Scientist: How does an antibody grip a site that mixes small hydroxyl groups, exposed strand backbone and a helix bearing both greasy and charged side chains? That is the problem posed by this DUF4783 domain-containing protein from Sphingobacterium.

The target is: MGKILYVLIFILSVFDPSNFREIDKMIGNALRNGDAKELSKFFTSSVKISIHRNVQIASKYQAELIVSEYLSENKLSEIKISRLNESQPNHLVVYNAKTHNKPIRILIKTVKLKESEFISEFRVE

The starting Fv is: VH: QVQLVQSGAEVKKPGASVKVSCKASGYTFTESAINWMRQAPGQGLEWMGWIPADNGDTTYADKFQGRVTFTLDTSISTAYMELSRLRSDDTAVYYCARTNLGGISLSLDYWGQGTLVTVSS VL: DVVMTQSPLSLPVTLGQPASISCRSSQSLVLYLNQNNLHWYLQKPGQSPQLLIYLASKRFSGVPDRFSGSGSGTDFTLKISRVEAEDVGVYYCMQNLNGPATFGQGTKLEIK

Co-folded model of the target and the binder:
């Protein structure tokens, strides 16, 4: 039993679910449900919003409205998460998804402020 | 009521530094950002940058990058702006102003009274 | 940087008459929410600036309804329906969309 578990951990290091934080899973669920209000609970006071070529700095309130409009017009399906960078106080997580039967990527950058994680950037590519 | 009260006027020599304070009252300090502007005599307004009070993610205008530092003391609801290596053309009135980050815009809704900084040899 | 251009730079007005100030930006100030990131301030003589209009057309708390803002994209207007003595000062437009916030040069309103 113990040796089988070690082999599974070694083989599954690419799929280790412990590499994703609770906030990453909660963000993923909010994206699946198109729930910008739930996402906004994790926004910093100002958030960089990049939707394709449109880039702006937004207050938390503006960011909720912008993301709500985007998700209502672009329902996401087949969401799969991966992680690009974890070496710093901020983290970048990629949510690969489809909308209108086309692939898109949603990149969420978080920063740790005191003891809590917050979304500092929301990007659609 | 929302109020921003700045420190008093200063006279400095070229090459010195100045630190201006901006004490906020009448609202939850961490729900805002403090912007810094200056106005040279007879001139218009110039934005120097801002600091969100909750996360400290500071932005400086390019012109001031490397010479200006914004800091906060949230325990006393106070923001500070320090400008170093002063030149005579830094003579201006310096203003702090609030952005309500819980609102729908990034407008500068409340301003301090201004602090005159005079740089002369 | 976004360049903000005001006209006129000097505006003498007869008491009780209307006044109009133009502000033009070098880039559009509209994004997703169809909101114009353009704000108007008044600096009365010897005072700090005060917010009048935000998001092009919304009056700030306590601002009299004789002040109105309009425009979209790159062209904006501040109007005073009937100028009062207390309206004397310098009016600034400001944008704070992407990059550094920038102000117009100011329009000095005087009673003639």
């Amino acid at each position: 039993m113990g040796k089988i578990l070690y082999v599974l951990i070694f083989i599954l290091s690419v799929f280790d679910p412990s590499n994703f934080r609770e906030i990453d899973k909660m963000i993923g669920n909010a994206l699946r449900n198109g729930d910008a209000k739930e996402l906004s609970k994790f926004f910093t006071s100002s958030v960089k919003i990049s939707i394709h070529r449109n880039v702006q700095i937004a207050s938390k309130y503006q960011a909720e409205l912008i993301v709500s409009e985007y998700l209502s017009e672009n329902k996401l399906s087949e969401i799969k998460i991966s992680r690009l960078n974890e070496s710093q106080p901020n983290h970048l997580v990629v949510y690969n998804a489809k909308t209108h039967n086309k692939p898109i990527r949603i990149l969420i950058k978080t920063v740790k402020l005191k003891e809590s994680e917050f979304i500092s950037e929301f990007r659609v590519e | 009521q929302v109020q921003l009260v700045q420190s008093g006027a200063e006279v400095k020599k070229p090459g010195a530094s100045v630190k201006v304070s901006c004490k906020a009252s009448g609202y939850t300090f961490t729900e805002s950002a403090i912007n810094w502007m200056r106005q040279a005599p007879g001139q218009g307004l110039e934005w120097m940058g801002w600091i969100p009070a909750d996360n400290g993610d500071t932005t400086y205008a390019d012109k001031f990058q490397g010479r200006v530092t914004f800091t906060l003391d949230t325990s006393i609801s106070t923001a500070y702006m320090e400008l170093s290596r002063l030149r005579s053309d830094d003579t201006a009135v310096y203003y702090c102003a609030r952005t309500n980050l819980g609102g729908i815009s990034l407008s500068l809704d409340y301003w301090g009274q201004g602090t005159l900084v005079t740089v002369s040899s | 940087d976004v360049v903000m251009t005001q006209s006129p730079l000097s505006l003498p007005v007869t008491l009780g008459q209307p006044a109009s100030i133009s502000c033009r930006s070098s880039q559009s100030l509209v994004l997703y929410l169809n909101q114009n990131n353009l704000h108007w301030y008044l600096q009365k003589p010897g005072q700090s600036p005060q917010l009048l209009i935000y998001l092009a057309s919304k009056r700030f708390s306590g601002v009299p309804d004789r002040f109105s803002g309009s425009g979209s994209g790159t062209d904006f207007t501040l109007k005073i329906s009937r100028v009062e003595a207390e309206d004397v000062g310098v009016y600034y437009c400001m944008q704070n969309l992407n990059g550094p916030a920038t102000f117009g040069q100011g329009t000095k309103l005087e009673i003639k």

Colleague: Each polar group it buries needs a partner to replace water, while nonpolar surfaces need a close fit. All structures and binding outcomes here are computational estimates, not measurements. Numbering is sequential along each chain; antibody residues carry VH or VL, and the others belong to the target.

Scientist: What does VL Leu31→Thr do?

Colleague: This CDR-L1 leucine rests against target Gln56. The mutant is predicted to bind much more tightly and becomes the incumbent, the design that further mutations build on. Threonine keeps that contact, VL Leu97 gains a backbone hydrogen bond with Ile57, and VL Tyr32 trades its bond to Ile51 for packing on Glu69. A smaller side chain may let the neighbouring loops settle against the target strand.

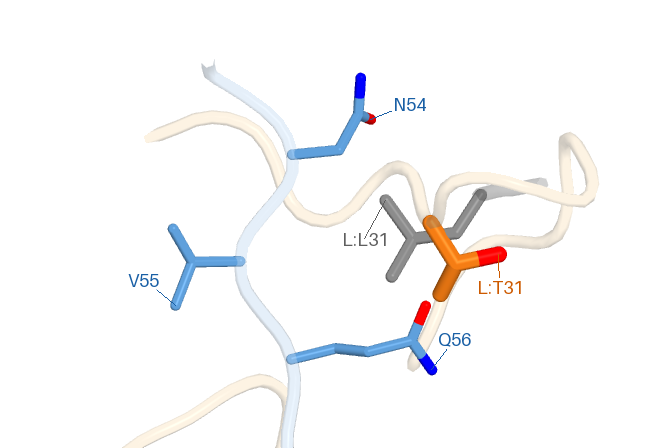
VL Leu31→Thr beside Asn54, Val55 and Gln56, with the old side chain gray, the new one orange and target residues blue. Each close-up shows one of several predicted models, with close polar atoms joined by dashes; the discussion ignores those that don't recur across predictions.

Scientist: What about VH Asn55→Asp + VH Asp57→Leu?

Colleague: In CDR-H2, the asparagine touches target Leu113, while the aspartate has no lasting partner. The modelled interaction gets much stronger, so both mutations are carried forward. VH Asp55 hydrogen-bonds to the backbone and side chain of Ser45, and VH Leu57 covers Thr44 and Leu113. The backbone bond to Ser59 also passes from VH Gly103 to VH Leu101. Polar pairing and added nonpolar contact could both help, but their shares cannot be separated.

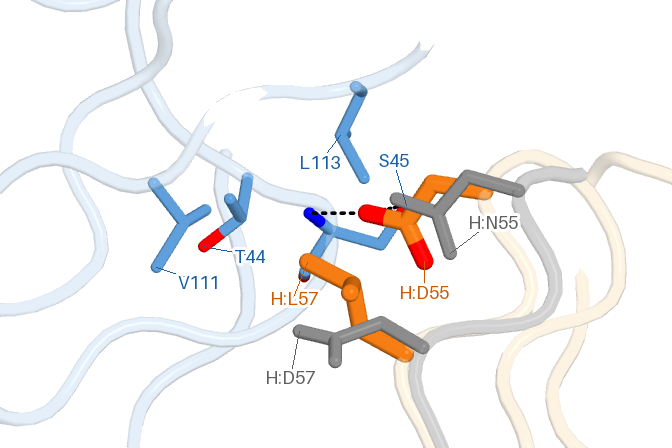
VH Asn55→Asp + VH Asp57→Leu with target Thr44, Ser45, Val111 and Leu113.

Scientist: And VH Pro52→Asp, in the same loop?

Colleague: The proline lies against target Ser45. Replacing it is predicted to weaken binding greatly. Aspartate hydrogen-bonds to that serine, but VH Asp55 loses its packing and side-chain bond there. The carboxylates may compete, or the loop may need proline's rigidity.

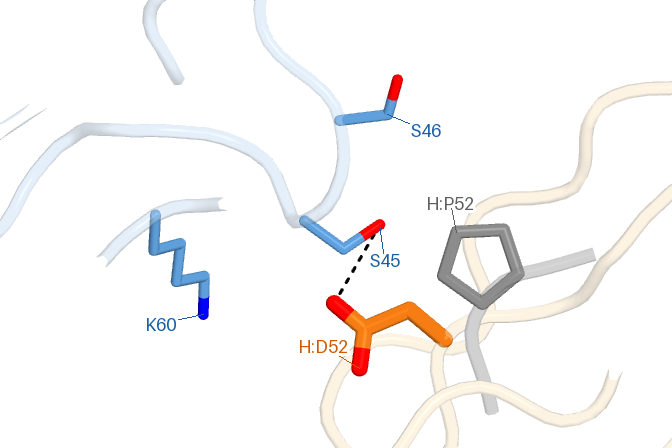
VH Pro52→Asp with target Ser45, Ser46 and Lys60.

Scientist: How does VL Asn98→Gln + VL Gly99→Phe fare?

Colleague: In CDR-L3, the asparagine contacts target Val55 and the glycine makes no consistent contact. Predicted binding is about the same, so the incumbent stays. Phenylalanine reaches Ile57, while glutamine only grazes Val55 and Ile57. One contact seems to replace another.

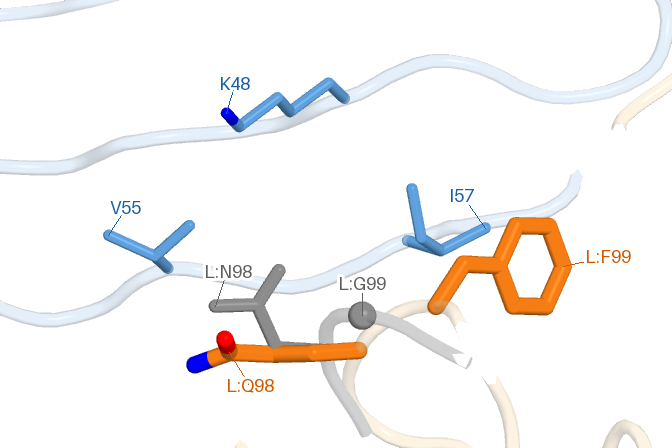
VL Asn98→Gln + VL Gly99→Phe with target Lys48, Val55 and Ile57.

Scientist: What happens with VH Gly102→Leu + VL Leu97→Phe?

Colleague: The CDR-H3 glycine brushes target Tyr61; VL Leu97 sits against Gln56 and pairs with the backbone of Ile57. This mutant is predicted to bind more weakly. VH Leu102 still hardly reaches Tyr61, while VL Phe97 keeps the old contacts and adds Val55. The contacts do not explain the decline.

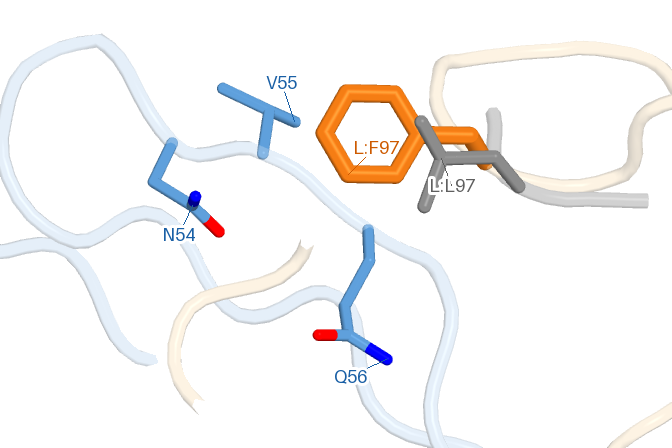
VL Leu97→Phe with target Asn54, Val55 and Gln56.

Scientist: And VL Gly99→Phe by itself?

Colleague: Replacing this unengaged glycine leaves the modelled interaction essentially unchanged. The ring again meets target Ile57, and VL Asn98 loses Val55 even without being mutated. That suggests the phenylalanine itself causes an even exchange.

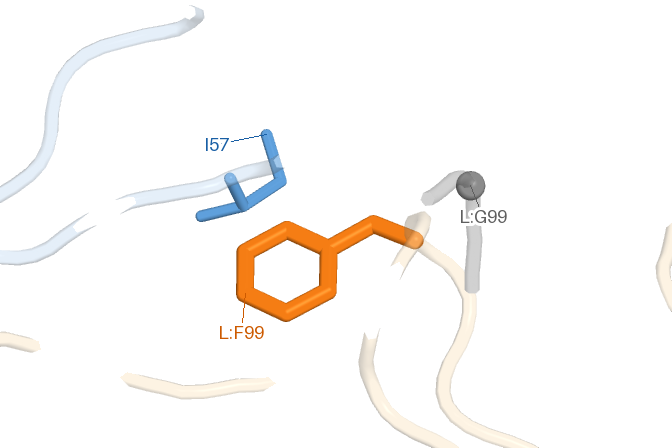
VL Gly99→Phe with target Ile57.

Scientist: What of VH Pro52→Asn + VH Asp54→Glu + VL Asn98→Gln?

Colleague: The proline touches target Ser45, the aspartate hydrogen-bonds to it, and VL Asn98 touches Val55. Together the mutations are predicted to weaken binding sharply. Both new VH residues bond to Ser45 and glutamine keeps Val55, but VH Leu101 loses its backbone bond to Ser59. Removing proline is a plausible cause, given the VH Asp52 mutant, though it is not isolated here.

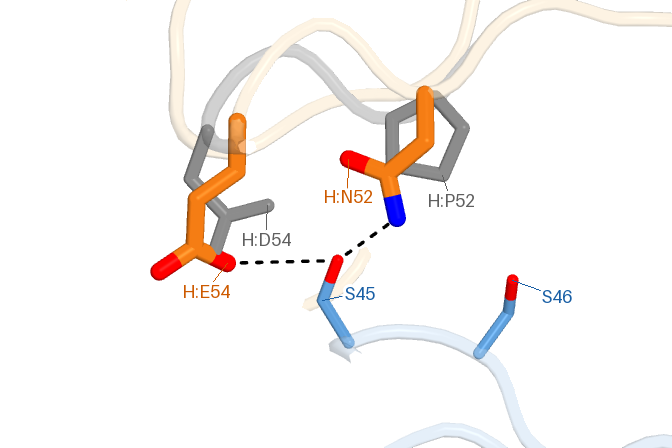
VH Pro52→Asn + VH Asp54→Glu with target Ser45 and Ser46.

Scientist: What does VL Tyr32→Val change?

Colleague: The tyrosine spans target Ile51 on a strand and Ile66, Glu69 and Tyr70 on the helix, while its backbone bonds to Asn54 and Gln56. The modelled interaction gets weaker. Valine keeps both isoleucines and the Gln56 bond, but loses Glu69, Tyr70 and the Asn54 bond. Neighbouring VL Leu33 also lets go of Leu65 and Glu69. Valine is probably too short to bridge strand and helix as fully.

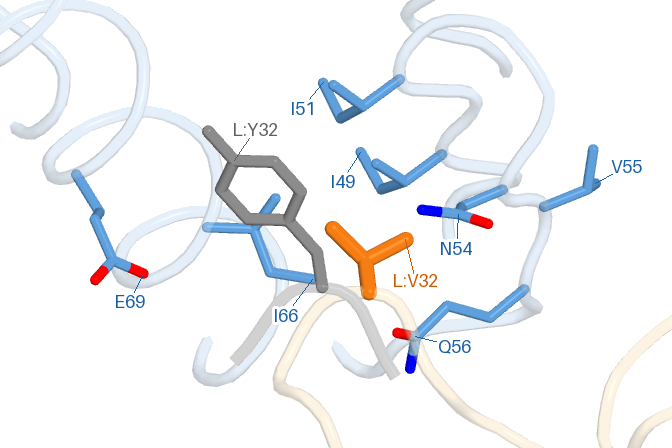
VL Tyr32→Val with target residues including Ile51, Asn54, Gln56, Ile66 and Glu69.

Scientist: And VH Asn100→Asp?

Colleague: This CDR-H3 asparagine has no persistent contact with the target. Predicted binding hardly moves, and the incumbent remains. Aspartate finds no partner either, which may be why its charge is tolerated.

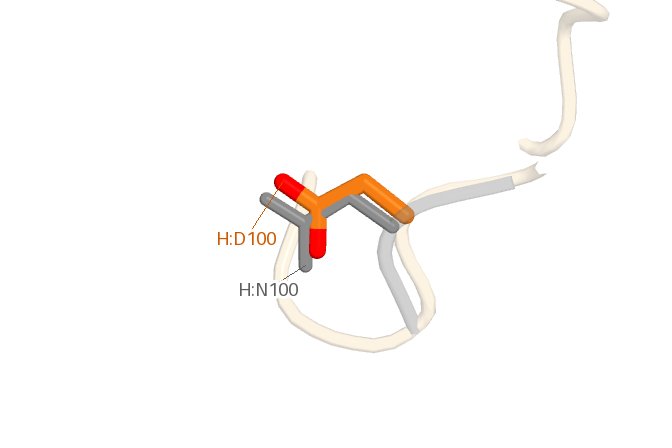
VH Asn100→Asp, with no target residue near enough to draw.

Scientist: What about its neighbour, VH Leu101→Asp?

Colleague: The leucine lies against target Ser59 and bonds to it through its own backbone. The mutant is predicted to bind far more weakly. Aspartate holds neither contact. Leucine's packing probably positions the backbone, whereas a carboxylate is costly to take out of water.

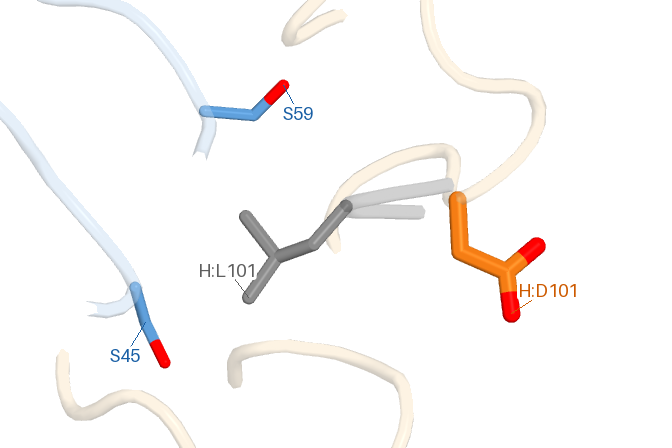
VH Leu101→Asp with target Ser45 and Ser59.

Scientist: How about VH Asp55→Asn + VL Tyr32→Lys?

Colleague: The aspartate bonds to target Ser45, and the tyrosine bridges strand and helix. The modelled interaction gets much weaker. No reliable bound arrangement emerges, so new contacts cannot be described. Disturbing two separate patches at once may be responsible.

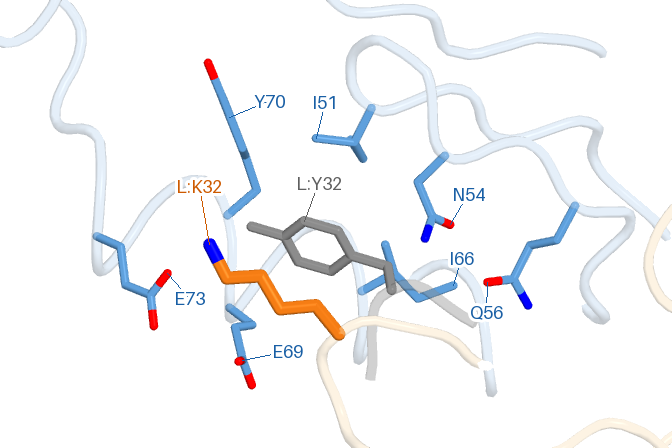
VL Tyr32→Lys laid onto the incumbent's pose, near target Ile51, Ile66, Glu69 and Tyr70.

Scientist: And VH Trp50→Asn + VH Asp55→Leu + VL Thr31→Ser?

Colleague: The original residues meet target Ser46, Ser45 and Gln56, respectively. This combination is predicted to weaken binding severely, and the antibody's placement is uncertain. Leucine cannot supply aspartate's side-chain hydrogen bonds, and asparagine lacks tryptophan's broad surface, but no single mutation can be blamed.

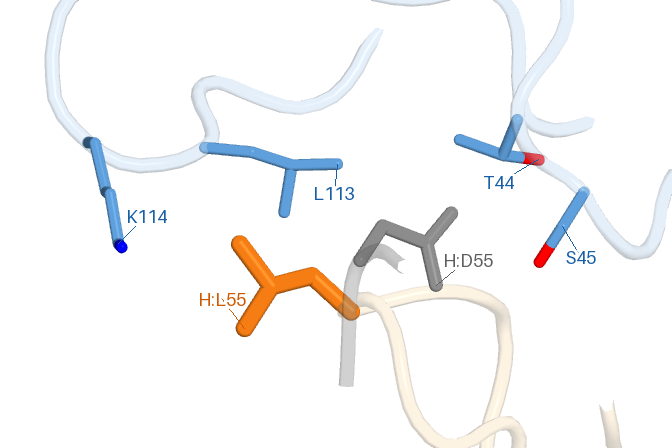
VH Asp55→Leu with target Thr44, Ser45, Leu113 and Lys114.

Scientist: What does VL Thr31→Ile do?

Colleague: Threonine sits against target Gln56. With isoleucine, the antibody is predicted to bind much more weakly. That contact survives, but VL Tyr32 loses its backbone bond to Asn54, and some VH contacts shift. Since leucine also fares much worse than threonine, this position seems to prefer something smaller or more polar; branching near the backbone is not enough.

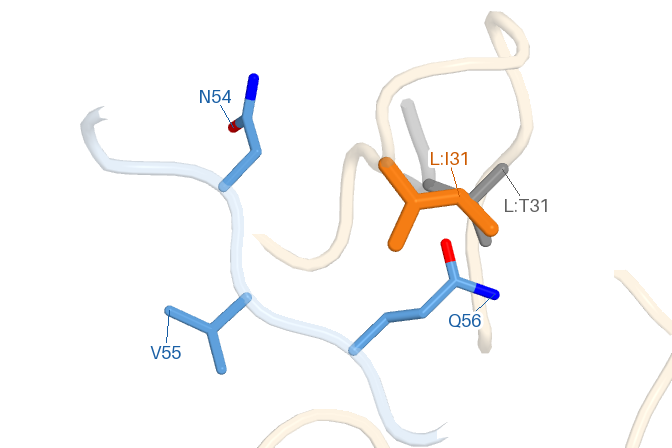
VL Thr31→Ile with target Asn54, Val55 and Gln56.

Scientist: What comes of VH Leu106→Ser + VL Val30→Leu + VL Tyr32→Leu?

Colleague: VH Leu106 contacts target Ala58 and Gln62, the valine skims Asn54, and the tyrosine stretches from Ile51 to the helix. The modelled interaction gets far weaker. Serine bonds to Gln62, VL Leu30 has no stable contact, and VL Leu32 gains Ile49 but misses Glu69 and Tyr70. Reduced helix contact echoes the VL Val32 mutant, although the other mutations may contribute.

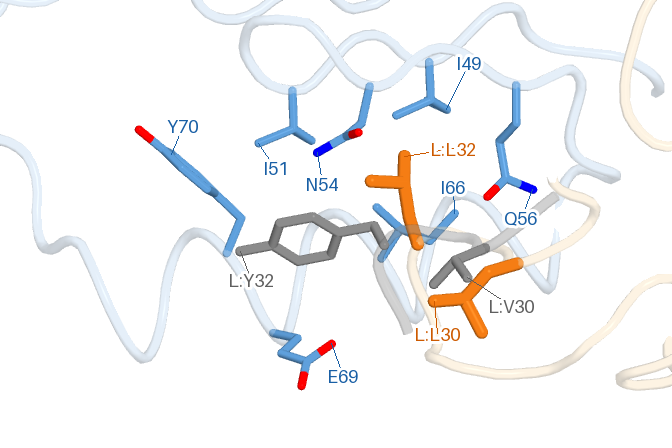
VL Tyr32→Leu + VL Val30→Leu with target residues including Ile49, Ile51, Asn54, Glu69 and Tyr70.

Scientist: And VL Asn98→Phe?

Colleague: The asparagine rests on target Val55. The mutation is predicted to weaken binding greatly. The ring scarcely meets Val55, VL Tyr32 loses its backbone bond to Gln56, and VH Asp55 loses packing on Ser45. Because the VL Phe99 mutants tolerate reduced Val55 contact, the likelier problem is a bulky ring disturbing the wider fit.

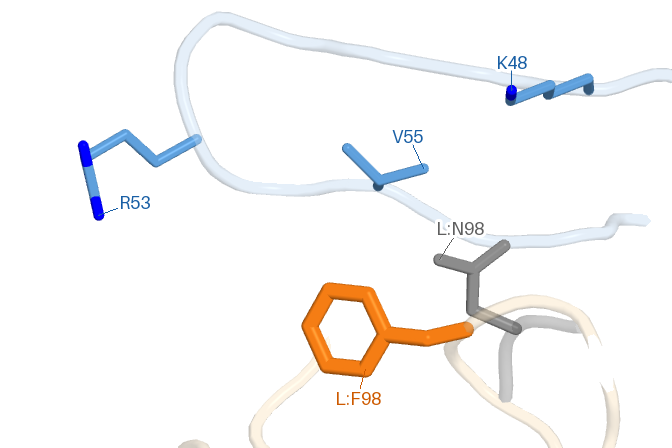
VL Asn98→Phe with target Lys48, Arg53 and Val55.

Scientist: How does VH Asp54→Glu + VH Gly102→Lys + VH Ile104→Pro fare?

Colleague: The aspartate bonds to target Ser45, the glycine brushes Tyr61, and the isoleucine's backbone bonds to Gln62. This mutant is predicted to bind more tightly and becomes the incumbent. Glutamate keeps the Ser45 bond and adds a salt bridge to Lys60. The new lysine has no steady partner, and proline only grazes Gln62, without the bond. Glutamate's longer reach is a plausible explanation, but proline might also stiffen CDR-H3. VH Glu54 also appears, without that salt bridge, in the unfavorable VH Asn52 mutant, so context probably matters.

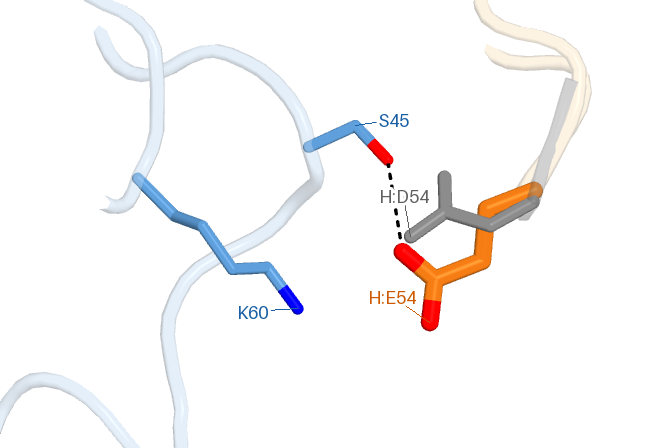
VH Asp54→Glu with target Ser45 and Lys60.

Scientist: Which design is best overall?

Colleague: That incumbent, carrying VL Leu31→Thr + VH Asn55→Asp + VH Asp57→Leu + VH Asp54→Glu + VH Gly102→Lys + VH Ile104→Pro. It is predicted to bind much more tightly than the starting Fv, with a confidently modelled interface.

Its sequence is: VH: QVQLVQSGAEVKKPGASVKVSCKASGYTFTESAINWMRQAPGQGLEWMGWIPAEDGLTTYADKFQGRVTFTLDTSISTAYMELSRLRSDDTAVYYCARTNLKGPSLSLDYWGQGTLVTVSS VL: DVVMTQSPLSLPVTLGQPASISCRSSQSLVTYLNQNNLHWYLQKPGQSPQLLIYLASKRFSGVPDRFSGSGSGTDFTLKISRVEAEDVGVYYCMQNLNGPATFGQGTKLEIK

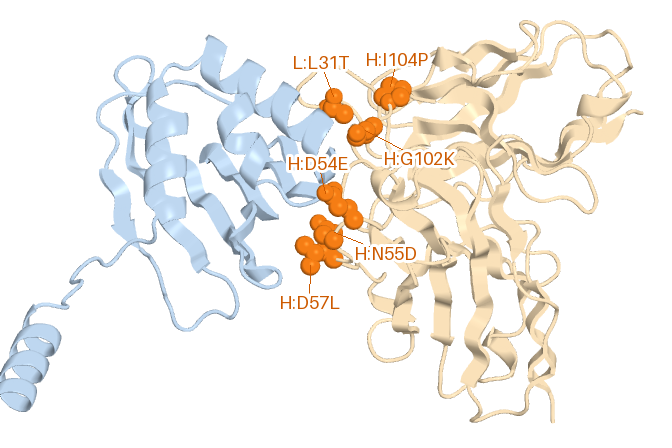
The final complex, with the target pale blue, the antibody pale orange and side chains that differ from the start as orange spheres.

Scientist: So what does this target want from a binder?

Colleague: Around target Ser45, the predictions favor hydrogen-bond acceptors at VH Glu54 and VH Asp55, with the glutamate also reaching Lys60. Nonpolar residues flank them: VH Pro52 on Ser45, VH Trp50 on Ser46 and VH Leu57 on Thr44. Of these, only the proline is examined by a single mutation.

Along the strand, they favor small, polar VL Thr31 at Gln56, modest VL Asn98 at Val55, and leucines at VL 97 and VH 101 whose backbones bond to Ile57 and Ser59. Toward the helix, they favor the aromatic reach of VL Tyr32, with VL Leu33 covering Leu65 and Ile66.

They argue against larger aliphatic residues at VL 31, shortening VL Tyr32, a bulky ring at VL 98, and aspartate at VH 52 or VH 101. An added contact appears worthwhile only when the surrounding packing and hydrogen bonds largely survive it.